Researcher: What is the target, and where is the site?

Modeller: It is UPF0125 protein Ga0123462_0948 from Pseudomonadota, or possibly one domain of it. The site centres on its strands and neighbouring loops.

Researcher: The target sequence is: MHVSVVYALPHQQFIEELDVPEGTTAEDAVRSSGLLEKCPEIDLKTNKLGIYAKLVQASQELYDGDRVEIYRSLPRKPRDAHAVDDKKARIRAKKERVSEEHSE

The starting minibinder, 67 residues long, is: SYEMVARRILAEIRRQFGVEPSPRFVASVRRDTVRLARELGIEDDEDLYDQVLPLMKAEFIMILRRQ

Modelled complex:
């Protein structure tokens, strides 16, 4: 069956197309693609997998035409990354959270 | 918002590839932006854009290769 494995970075997209046996899992396809060798930062313990934007377990059996997607890890910044860009919404969300805690 | 992120993604794809994406592809960008935000727990619009844009570029490249 024909499947693809995609690992997409901000500046570079890795796209591998494979012929694999029936019963191949998402993890099997990733390992067969050679992407773990090309991109040694990929770690299946931390990088989540999906098929057409829906998360799957590494054990997910694939079907013909599936696109396995390796999602990159997003590093946490040392400071609050969204506070500067959306200060008004953050203040509102904080007030709502406090109200919910007292609404018993 | 998810719609603002999806609009930014589509604008960048139009700019980079020089063609208008199909209505089906436009719908997929909007849907997958929402799905990935929910599936991956991404709250920050810049983080969501950074995760989804490269994925949509890869899908667009695969579509173009089939033509």

How do they meet?

Modeller: The binder's second helix lies along the target loop around A53, while its third crosses the strands bearing I15 and R67. All structures and binding effects here are computed estimates that experiments would have to confirm. Each step changes the template, meaning the best design so far.

Researcher: How would you describe the impact of K57->H on binding?

Modeller: Negative, the prediction says. In the third helix, histidine keeps lysine's contact with target Q13 and adds a hydrogen bond to it. However, binder E39 loses its bond to the backbone of target L55, which may outweigh that gain.

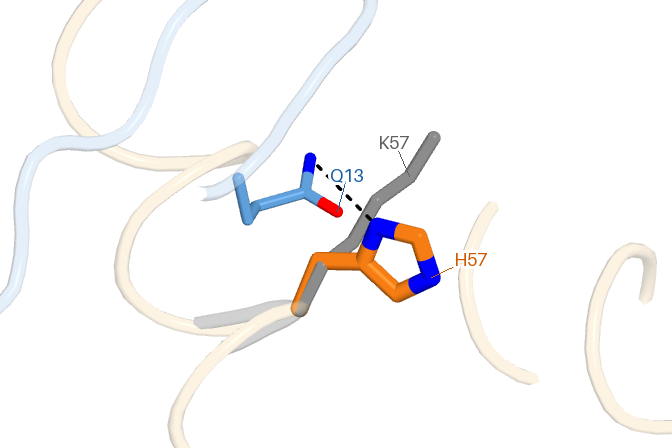
K57->H beside target Q13, with the old side chain gray, the new one orange and the target blue. Each close-up shows one of several predicted models, with close polar atoms joined by dashes; the discussion ignores those that don't recur across predictions.

Researcher: Is the variant with D50->Q, Q51->Y and L55->W worse than the template?

Modeller: Yes, it is predicted to be worse. Both new rings on the third helix touch more of the target, but position 50 loses its backbone hydrogen bond to target R72. The binder also shifts, breaking the second helix's bonds to target Y52 and L55. The added bulk may unseat it.

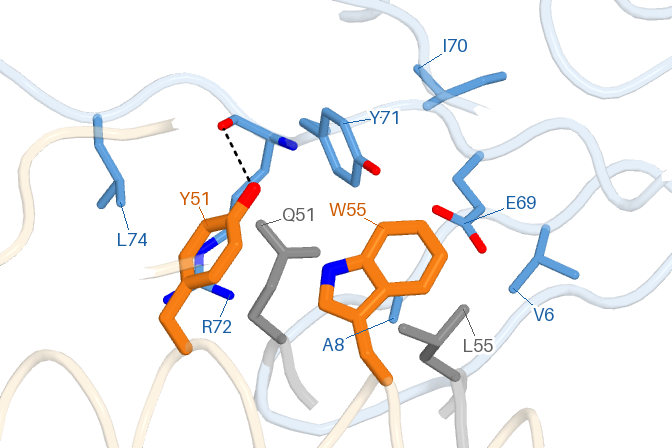
L55->W and Q51->Y among target V6, A8, E69, Y71, R72 and L74.

Researcher: Does M4->R improve binding?

Modeller: Yes, as modelled, and it enters the template. Neither residue at this first-helix position stays in touch with the target, so contacts don't explain the gain.

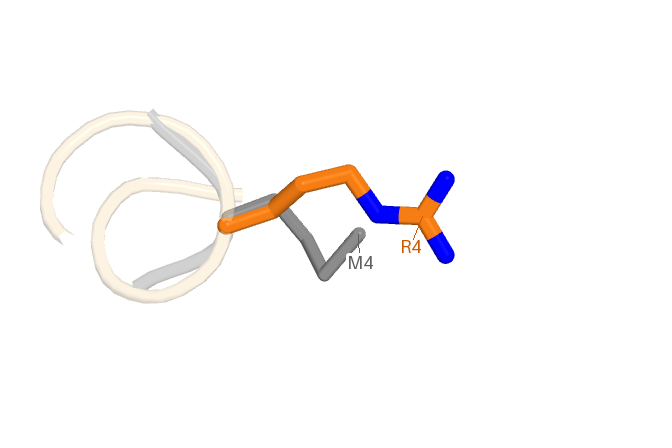
M4->R, with no target residue near enough to draw.

Researcher: Up, down or flat: what does P54->G do to binding?

Modeller: Up, by prediction, so it is kept. Proline rests against target A8, L9 and P10, which glycine only grazes. Binder K57 now hydrogen-bonds to the backbone of target P10, and binder Q51 settles against target R72. Removing the rigid ring may let the third helix seat better.

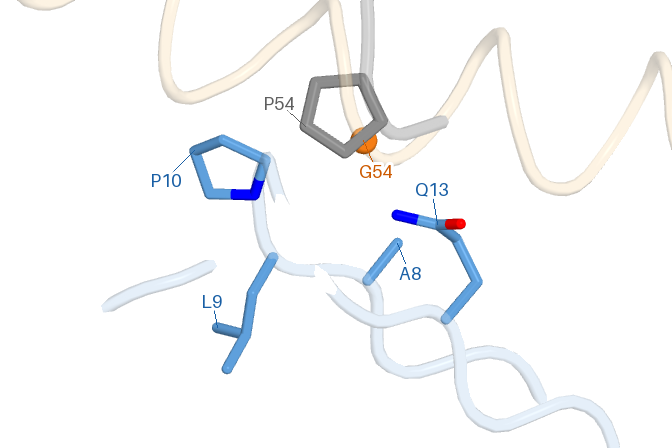
P54->G facing target A8, L9, P10 and Q13.

Researcher: What is the impact of S28->R, D32->T and G54->P together?

Modeller: Negative, in the model. On the second helix, R28 brings positive charge near target R67, and threonine loses most of aspartate's contact with target A53. Proline also undoes the previous step. Any of these could contribute.

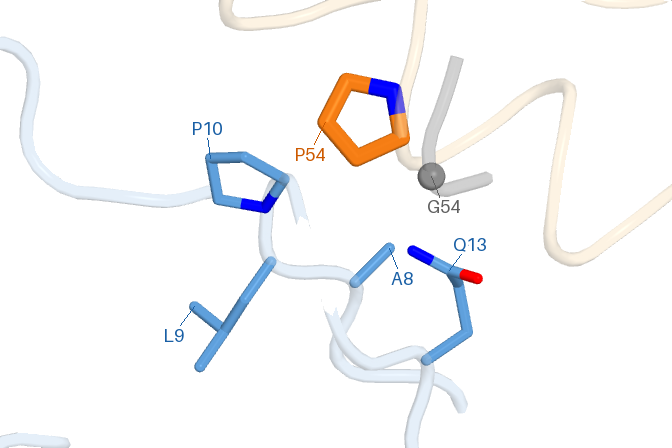
G54->P beside target A8, L9, P10 and Q13.

Researcher: Is G54->M worse than the template?

Modeller: Yes, predicted binding is far worse. Methionine lies against target A8, L9 and P10, but the hydrogen bonds from binder D50 and K57 to target R72 and P10 disappear. As with proline, filling this space seems to hinder the neighbours.

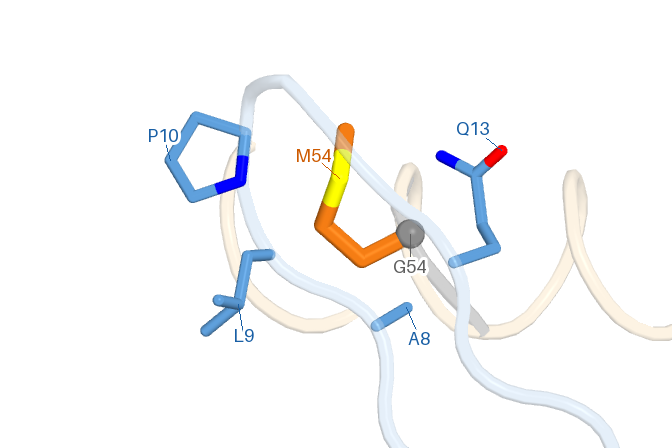
G54->M near target A8, L9, P10 and Q13.

Researcher: Does Q51->V improve binding?

Modeller: No, it computes as roughly neutral, so glutamine stays. Valine still touches target R72, but positions 50 and 51 both lose their hydrogen bonds to it. New contacts may compensate: binder D47 meets target L74, and binder R66 forms a salt bridge with target E17.

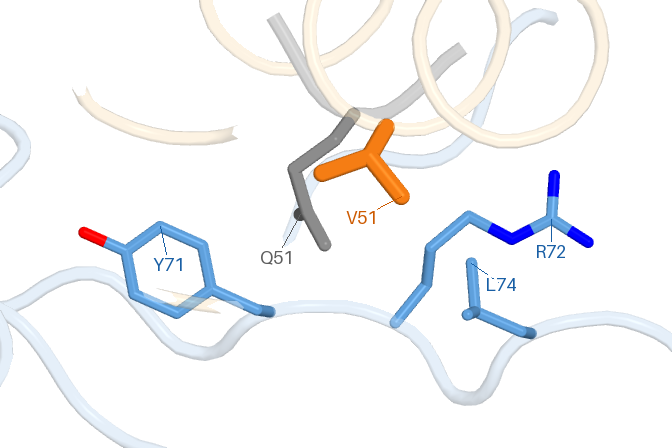
Q51->V with target Y71, R72 and L74.

Researcher: Up, down or flat for R35->N, L36->F and E39->D?

Modeller: Sharply down, as predicted. Along the second helix, asparagine loses most of arginine's contact with target A53, while phenylalanine keeps leucine's partners. Aspartate gains a salt bridge to target K54 but lacks glutamate's bond to the backbone of target L55. Shorter reach may matter, though no single change can be blamed.

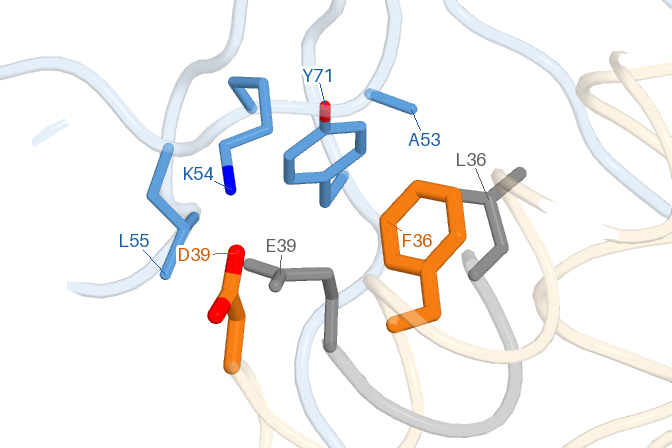
E39->D and L36->F near target A53, K54, L55 and Y71.

Researcher: How would you describe the impact of Q16->E, G54->P and I63->R?

Modeller: The expected effect is negative. Positions 16 and 63 have no lasting target contact before or after. Proline returns against target A8, L9 and P10 and is the likeliest cause, since replacing it with glycine helps on its own.

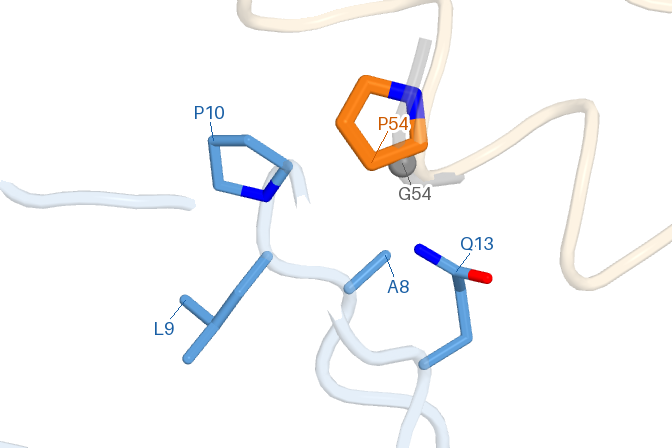
G54->P opposite target A8, L9, P10 and Q13.

Researcher: Is L40->Q worse than the template?

Modeller: Yes, worse in the prediction. This second-helix position still meets target L55 and Y71, but a polar amide probably suits those greasy side chains less than leucine does. Binder Q51 also stops nestling against target R72.

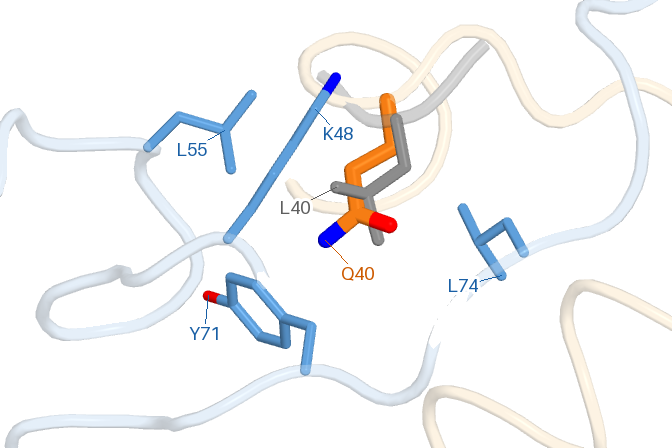
L40->Q among target K48, L55, Y71 and L74.

Researcher: Do V19->R, E46->R and D50->E improve binding?

Modeller: Yes, predicted binding improves, and all three join the template. Position 50 stays against target P10 and trades its backbone hydrogen bond to target R72 for a salt bridge. Glutamate's longer reach is a plausible reason, but the new arginines could contribute too, despite having no consistent target contact.

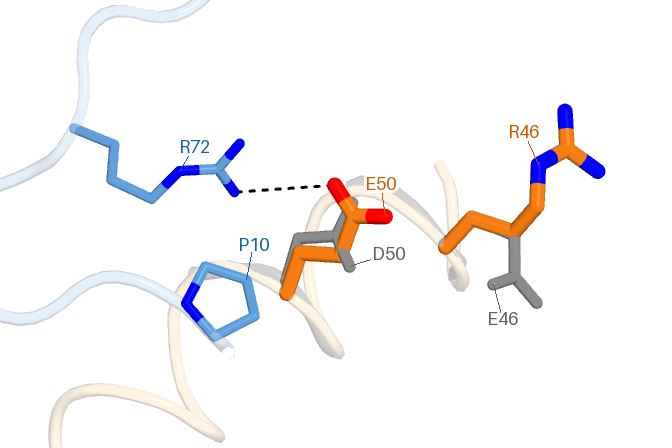
D50->E and E46->R with target P10 and R72.

Researcher: Up, down or flat for F25->W?

Modeller: Down, as computed. Neither ring at this second-helix position steadily engages the target. Binder E39 loses contact with target K54, which suggests an indirect effect, but the cause is unclear.

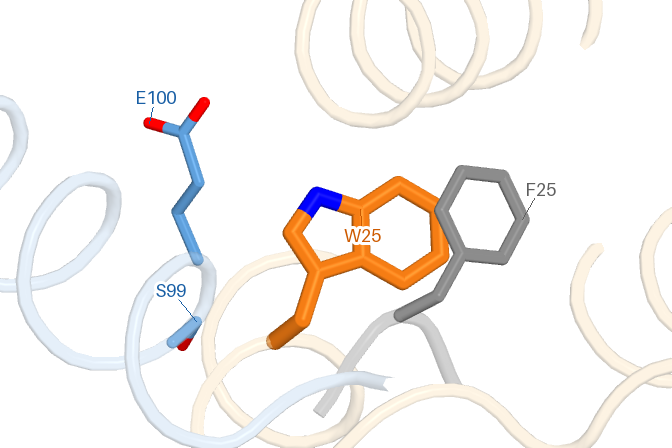
F25->W with target S99 and E100.

Researcher: What impact does E39->K have?

Modeller: A negative one, by prediction. Lysine still touches target L55 but loses the bond to its backbone and the contact with target K54, and the binder moves. A positive charge is probably unwelcome beside that target lysine.

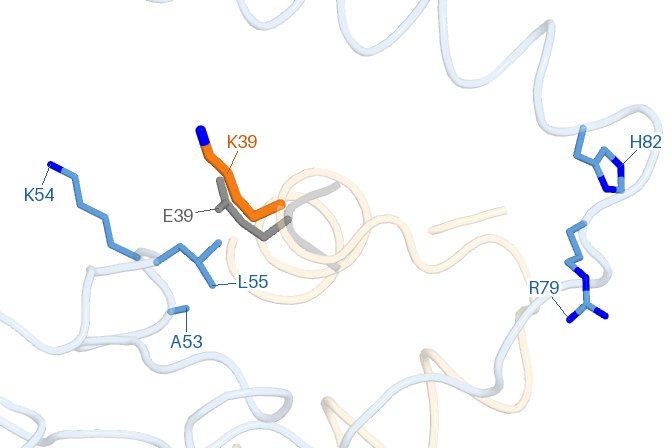
E39->K near target A53, K54, L55, R79 and H82.

Researcher: Is the variant with R24->Y, E39->L and K57->L worse than the template?

Modeller: Yes, far worse as modelled. Position 24, on the second helix, lets go of target E100 and S103. The leucine side chains retain some contact but cannot hydrogen-bond to the target backbone at L55 and P10. Losing several polar anchors at once may explain the size of the drop.

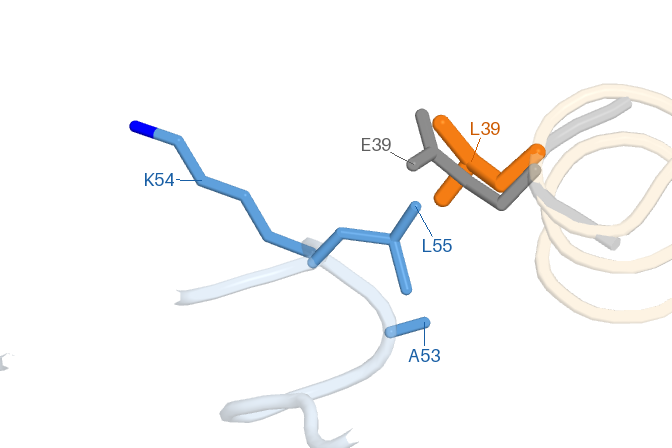
E39->L beside target A53, K54 and L55.

Researcher: Does K57->S improve binding?

Modeller: No, it is expected to weaken it. Serine still meets target Q13 but appears too short to make lysine's hydrogen bond to the backbone of target P10.

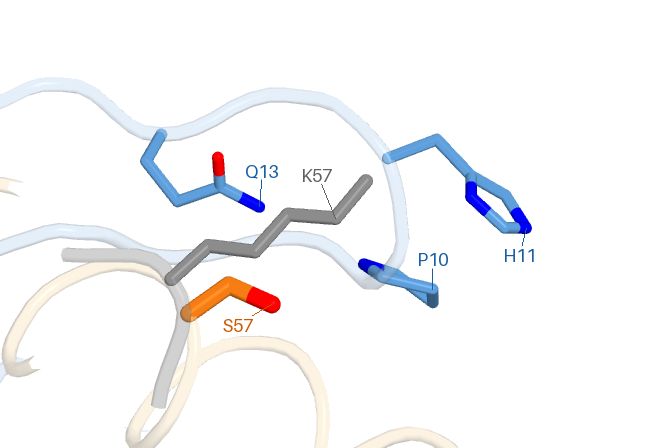
K57->S with target P10, H11 and Q13.

Researcher: Up, down or flat for I42->V, E59->R and I61->M?

Modeller: Far down, in the prediction. Valine, in a binder loop, scarcely reaches isoleucine's partner, target L74. On the third helix, methionine keeps target I15 and adds Q13. Position 59 swaps salt bridges with target R67 and R97 for one with E69, leaving its positive charge beside target R67. That repulsion is a suspect, though it isn't tested alone.

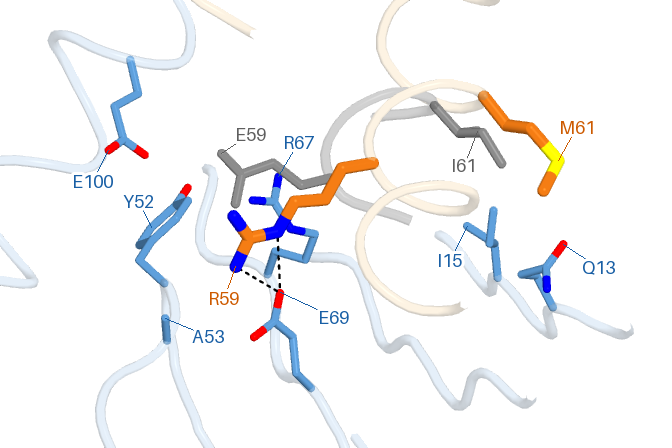
E59->R and I61->M among target Q13, I15, R67 and E69.

Researcher: How would you describe the impact of binder L55->N?

Modeller: Negative, as computed. Leucine leans on target E69, which asparagine only brushes, and binder Q51, L53 and M62 lose contacts too. Leucine's nonpolar shape may help seat the whole third helix.

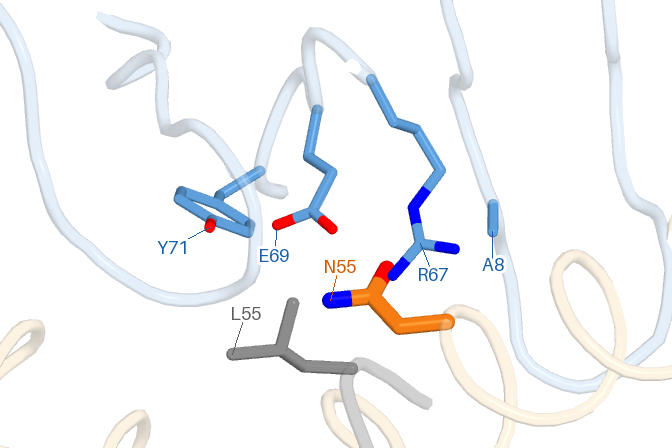
Binder L55->N near target A8, R67, E69 and Y71.

Researcher: Is the variant with I61->V, I63->R and Q67->R worse than the template?

Modeller: Yes, predicted to be much worse. The shorter valine nearly loses target I15, position 63 leaves target E101, and binder E59 no longer lies snugly against target R67. The binder's last residue has no stable contact either way. A looser fit at this end of the helix may be responsible.

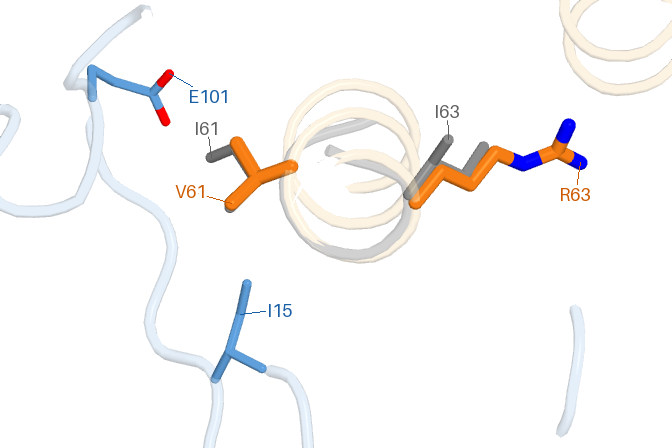
I61->V and I63->R with target I15 and E101.

Researcher: Which design is best overall?

Modeller: The one carrying M4->R, V19->R, E46->R, D50->E and P54->G, which is predicted to bind far better than the start, with a confidently modelled interface. Its sequence is: SYERVARRILAEIRRQFGREPSPRFVASVRRDTVRLARELGIEDDRDLYEQVLGLMKAEFIMILRRQ

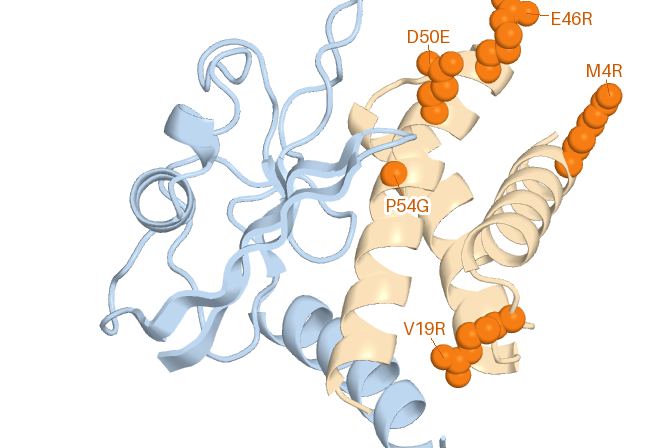
The final complex, with the target pale blue, the binder pale orange and side chains that differ from the start as orange spheres.

Researcher: What does this target want from a binder?

Modeller: The predictions favor long polar side chains that reach its backbone: binder E39 to target L55, and binder K57 to target P10. They favor acids facing its arginines, with binder E50 at R72 and E59 at R67 and R97, though that evidence comes from combined changes.

They also favor leucine at binder 40, against target L55 and Y71, and at binder 55, against target E69. Less certainly, isoleucines at 42 and 61 suit target L74 and I15. At binder 54, glycine beats proline and methionine, while 51 tolerates valine.

The changes to avoid, on these predictions, are bulk at binder 54, polar replacements for those leucines, shorter side chains at 57, and positive charge near target K54 or, probably, R67. Extra contact at one position is a poor guide when it costs hydrogen bonds elsewhere.